Designing a minibinder for a cyanophycin synthase-like domain

How can a small helical protein grip a surface that is both charged and greasy? This site on the cyanophycin synthase-like N-terminal domain-containing protein of Berryella wangjianweii combines an arginine-rich strand, a neighboring helix and nonpolar side chains from each. Everything said here about structure and binding comes from computational prediction, not measurement.

Target sequence: MQAGDPRQSRFQVRRIRIRADRLECTVCVPCPELRRTTPKIAQEALAMRPSLAHHACINERGRTFRAVLDDTATPHLFEHFVVDCQVRRAHDAHRTFVGTTCWICEREGLALVELSFADDLQALDAVREAAGLMNELLGRCCS

Starting binder, with 65 residues: MSLRERFKRRARELGLSLDGLSEEQFREFVSWAEEYARRYPGDPERLRRYYQALLRILRDQARQQ

Predicted complex (target, then binder):
Amino acid sequence: MQAGDPRQSRFQVRRIRIRADRLECTVCVPCPELRRTTPKIAQEALAMRPSLAHHACINERGRTFRAVLDDTATPHLFEHFVVDCQVRRAHDAHRTFVGTTCWICEREGLALVELSFADDLQALDAVREAAGLMNELLGRCCS
Amino acid sequence: MSLRERFKRRARELGLSLDGLSEEQFREFVSWAEEYARRYPGDPERLRRYYQALLRILRDQARQQ
């Protein structure tokens, strides 16, 4: 198998840019059927990280991420995994992190995820862990 | 000196190896690293940690394939 073929990973971090006040991740979900969460994906995500249910998230169904977790963009789930991973790394239990997600081109599975951070190097470690969680999750649900 | 050779030298000076990266992964690494280095010039230890973090992400993706 040829190393570095990004189309074989179900969730790919394509580019990372660190701005003064945010980290910008360009991500790709090559498989169209994996671009939205489902109740099964949501259930597995909560089993991996129960705290996701309580993340603040202003959305069309309410004020928590749980409200849309059954049917939202999978890059949006990645955003919340990164937030969770950053919170776990923070020494202050009251530290909050914010993010936004939008499709750059949904037809190609390409999205922009933007995230605040406290320490940029710890944020990169959080992105690494979150990408691993996404690939583990999507691998379980797609087989 | 090619871009690849220049970055390999810089990585070795920081105690890092770029061995095993595909050409596509190398180009993505360079793009990520160049923007960061322009923002934080003159801090070689922070640059080393940044390169290390990016390489870990790239290598994780290669292993998942």

Each mutant is compared with the baseline, the best design up to that point. Edits are always in the binder, whose second helix follows the target's strand while its third lies against the target's helix.

How does Q25->D, E28->L, S31->F compare with the starting design? In the second helix, Q25 has no lasting contact, E28 grazes target R14 and R15, and S31 grazes target R15 and R17. Predicted affinity matches closely, so the baseline stands. L28 rests on target R14 and F31 on R15, but binder E35 loses its salt bridge to target R19, perhaps offsetting the gain.

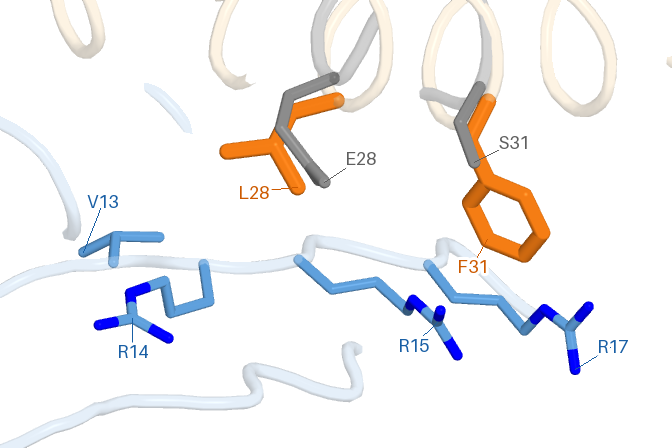
E28->L and S31->F near target V13, R14, R15 and R17, with old side chains gray, new ones orange and target residues blue. In every panel, a dashed line is a polar contact in that particular model; the text follows the consensus of the predictions, so the two can differ.

Is S2->R, F29->M, V30->A expected to keep, gain or lose binding? Neither S2, in a loop, nor the two second-helix residues has a steady target contact. A large gain is likely, and this becomes the baseline. M29 lies against target V13, R15 and I16, and its backbone hydrogen-bonds to that of R14 and I16. R2 and A30 make no steady contact. Flexible methionine may let the binder settle against the strand, though no edit is tested alone.

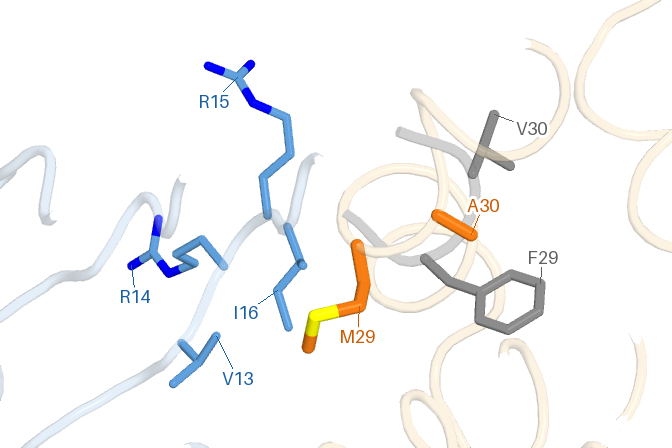
F29->M and V30->A near target V13, R14, R15 and I16, with the old binder overlaid on the new pose.

If S31->P is introduced, does binding go down? This serine only brushes target R15. No, predicted binding goes up, and the edit is carried forward. P31 has no lasting contact itself, but binder W32, L54 and I57 gain contacts with target I16, L124 and V127, respectively, while M29 loses its backbone bond to target R14. Proline restricts the backbone and may seat these nonpolar groups better.

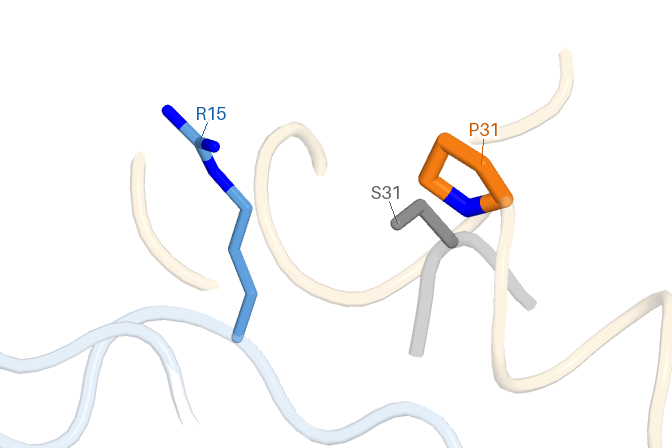
S31->P beside target R15.

How does M29->Y compare in affinity? The methionine rests against target R15 and I16. The mutant is predicted to fall far short. Y29 keeps both neighbors and hydrogen-bonds to the I16 backbone, but binder E28 loses target R14 and W32 loses target I16. The rigid ring probably disturbs the surrounding fit.

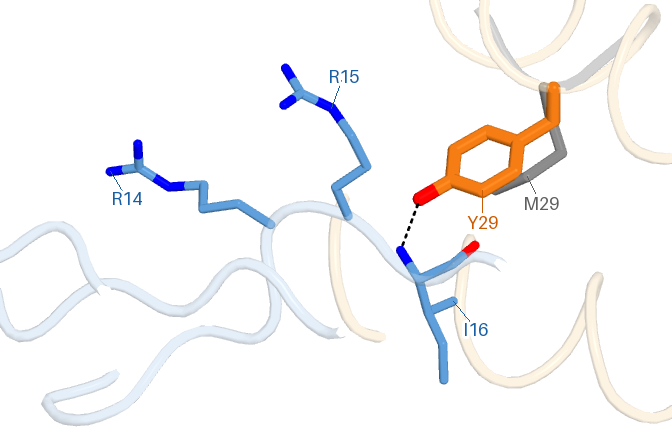
M29->Y near target R14, R15 and I16, with the old binder overlaid on the new pose.

Should E28->L, A33->T, Y36->F keep, gain or lose binding? E28 now forms salt bridges with target R14 and R15, A33 has no steady contact, and Y36 touches target I18 and hydrogen-bonds to D120. A large loss is likely. L28 retains contact with target R14 and F36 with I18, but neither can make the old polar bonds, and T33 adds no contact. Binder Y40 and Y50 bond to target D120 instead, apparently without compensating. No single edit can be blamed.

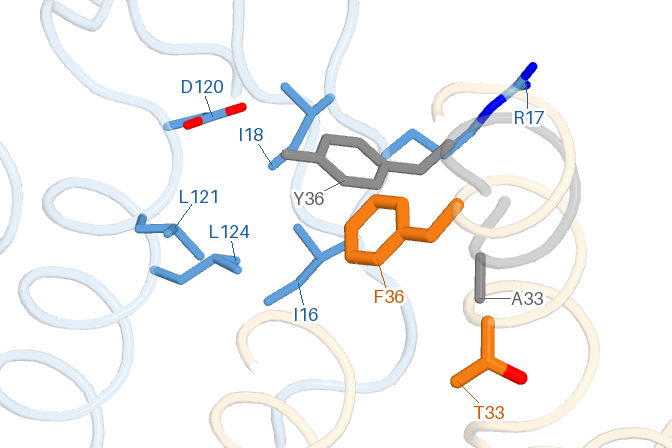
Y36->F and A33->T near target I16, R17, I18, D120, L121 and L124.

Does binding drop with E28->L, Y36->E, Y40->F? E28 pairs with the strand's arginines, Y36 spans target I18 and D120, and loop residue Y40 grazes D120. Yes, it drops sharply in the prediction. L28 touches target R14, E36 bonds to the I18 backbone, and F40 still grazes D120. Binder M29 loses target R15 and I16. Placing an acid near D120 may contribute.

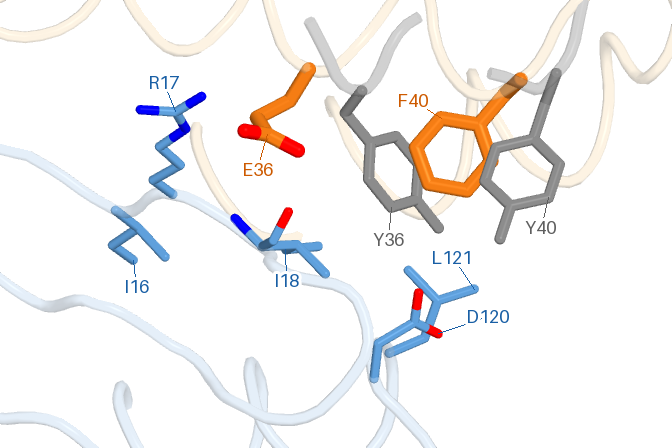
Y36->E and Y40->F near target I16, R17, I18, D120 and L121.

How does E28->R compare, reversing the charge that pairs with target R14 and R15? It matches the baseline closely in predicted affinity and is not kept. R28 lies against target R14 despite their like charges, and binder M29 gains contact there too. The salt bridges therefore seem dispensable.

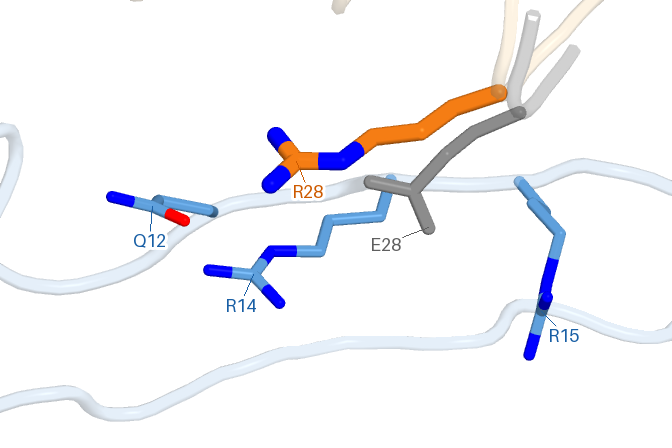
E28->R near target Q12, R14 and R15.

What is expected of I57->Y, L58->I, Q64->S? In the third helix, I57 contacts target V13, V127 and R128, and L58 brushes V13, while Q64 in the tail touches target N135. The mutant is likely to lose much of its binding. The binder shifts, Y57 meets target V13 and I16 but leaves the helix, I58 has no steady contact, and S64 only skims the target. Tyrosine may be too bulky here, although the edits are not separated.

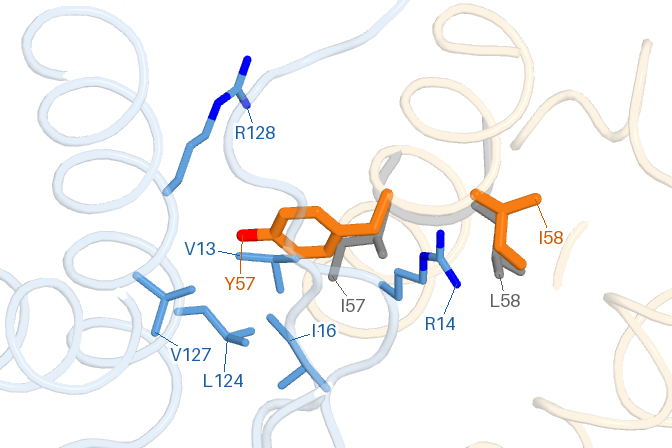
I57->Y and L58->I near target V13, I16, L124, V127 and R128, with the old binder overlaid on the new pose.

Does R49->H weaken binding? This third-helix arginine leans on target L121. No, predicted binding holds steady, and the baseline stays. H49 hardly reaches that leucine, suggesting the contact contributes little.

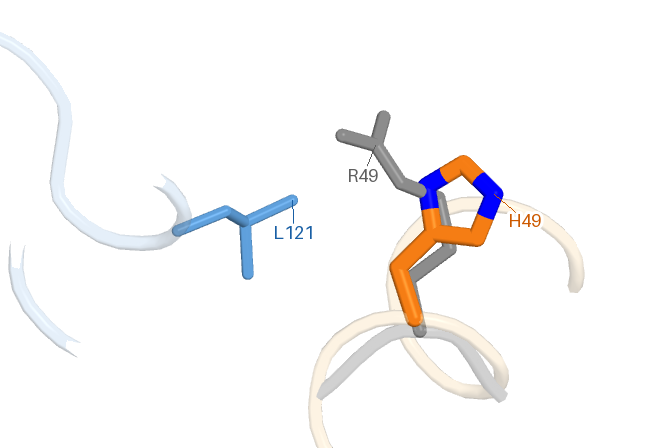
R49->H beside target L121.

How does Q65->W compare? The terminal glutamine brushes target P6, R7 and R10. Computed affinity is about equal, so the edit is left out. W65 finds no stable partner, as might be expected on a mobile tail.

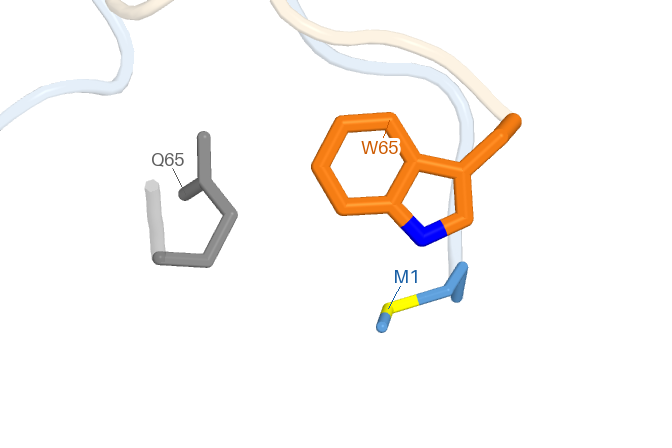
Q65->W with target M1.

Is Y50->L expected to keep, gain or lose binding? This third-helix tyrosine contacts target I18, L121 and L124. A large loss is likely. L50 reaches only L121, and binder Y36 leaves target D120 for the backbone of I16 and I18. The ring appears to fill the space between strand and helix in a way leucine cannot.

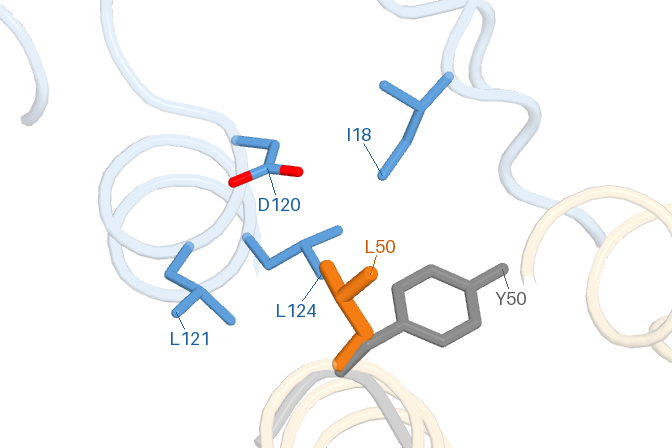
Y50->L near target I18, D120, L121 and L124.

Does A62->L reduce binding? This alanine, late in the third helix, has no regular target partner. No, the prediction holds level, and the baseline is unchanged. L62 merely skims target D5, probably burying little surface.

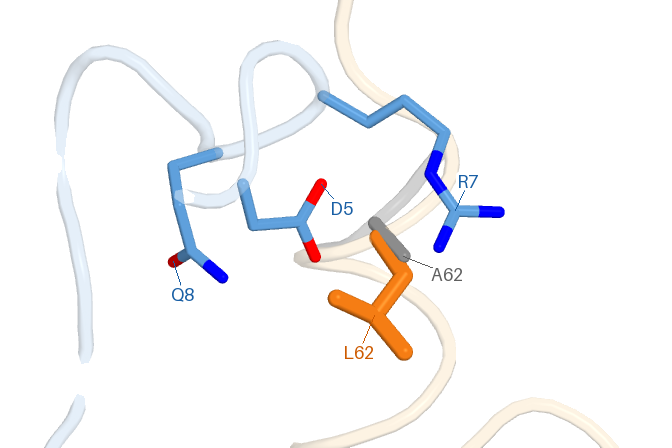
A62->L near target D5, R7 and Q8.

How does E28->L, M29->Y, Y36->E compare? The original residues contact target R14 and R15, R15 and I16, and I18 and D120, respectively. Predicted affinity falls far short. L28 loses contact, Y29 moves to target V13 and R14, and E36 to R17, while binder L54 loses target I16 and L124. The tyrosine at 29 is costly alone and could explain much of this.

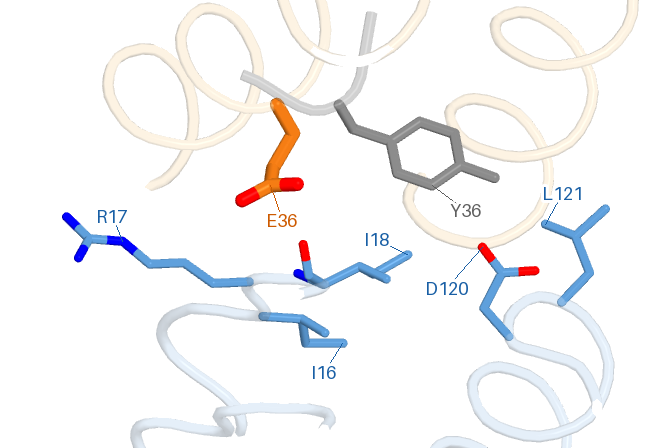
Y36->E near target I16, R17, I18, D120 and L121.

Should Y40->K, A53->Y, L58->M keep, gain or lose binding? Y40 grazes target D120, A53 in the third helix sits against target L124, and L58 grazes target V13. A loss is likely. K40 forms a salt bridge with target D120, Y53 reaches I16, L124, V127 and R128, and M58 has no steady contact. Yet the binder shifts, and E28 loses its arginine partners. The large ring at 53 may act as a wedge, though its effect is not isolated.

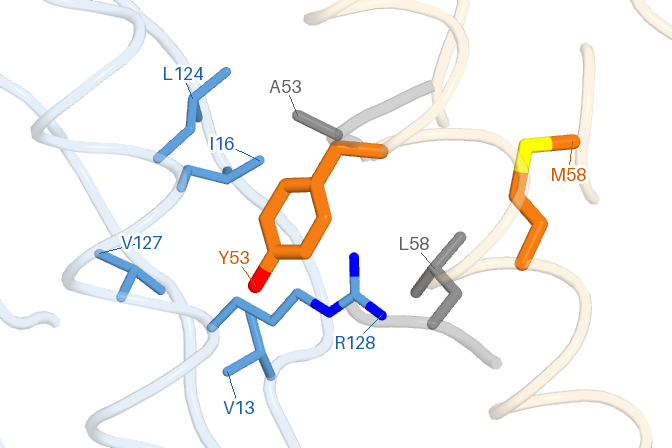
A53->Y and L58->M near target V13, I16, L124, V127 and R128.

Does binding go down with L54->A? This third-helix leucine touches target I16 and L124. Yes, predicted binding drops. A54 scarcely reaches I16, and binder W32 loses that residue too. Binder I57 gains contact with it, but probably cannot make up the missing nonpolar bulk.

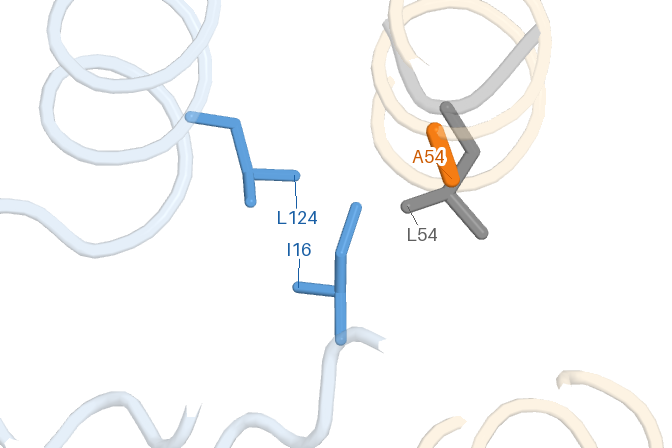
L54->A near target I16 and L124.

How does E28->L, M29->Y, A33->P compare? E28 pairs with target R14 and R15, M29 touches R15 and I16, and A33 has no steady partner. The mutant is predicted to fall short, though by less than M29->Y alone. L28 spreads along target V13 to I16, Y29 makes backbone bonds to R14 and I16, and P33 adds no contact. Binder W32 loses target I16 and I57 loses V127, which may outweigh the additions.

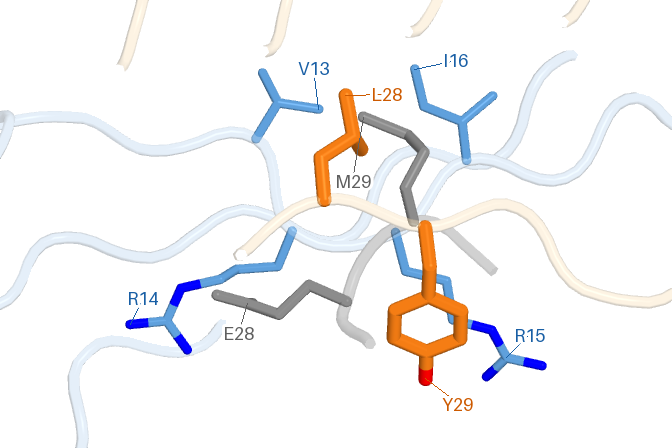
E28->L and M29->Y near target V13, R14, R15 and I16, with the old binder overlaid on the new pose.

Is R49->I, replacing the arginine against target L121, expected to keep, gain or lose binding? It is likely to keep it, and the baseline stands. I49 preserves that contact, and binder R46 joins it, while a few contacts elsewhere are lost. As with histidine, the position seems tolerant.

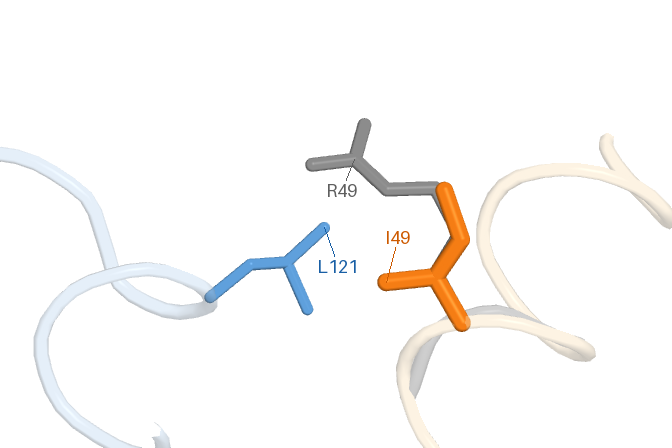
R49->I beside target L121.

The best design overall carries S2->R, F29->M, V30->A and S31->P. Its interface is modelled with confidence, and it is predicted to bind far better than the start.

Final binder: MRLRERFKRRARELGLSLDGLSEEQFREMAPWAEEYARRYPGDPERLRRYYQALLRILRDQARQQ

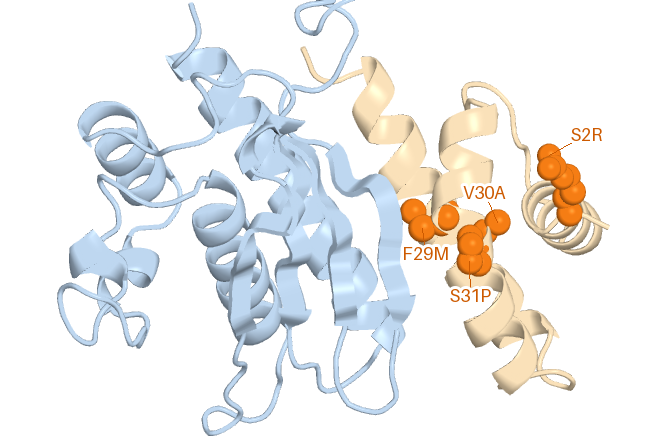
The final complex, with the target pale blue, the binder pale orange and side chains that differ from the start as orange spheres.

What does this target want? The predictions favor a close nonpolar fit between its strand (V13, I16, I18) and helix (L121, L124, V127). On the binder, that means a large aromatic at 50, a leucine-sized group at 54, flexible methionine rather than tyrosine at 29, and proline at 31, with W32 lying against target I16 and R17. Grouped edits suggest, less firmly, keeping Y36 to span target I18 and D120, a small residue at 53 and isoleucine at 57.

Binder E35, R46 and D60 pair with target R17, D120 and R128, respectively, but are never tested, and the salt bridges at 28 appear optional. The substitutions tried at 49, 62 and 65 change little. The predictions favor avoiding smaller side chains at 50 and 54, and new rings that add contacts of their own while displacing those of their neighbors.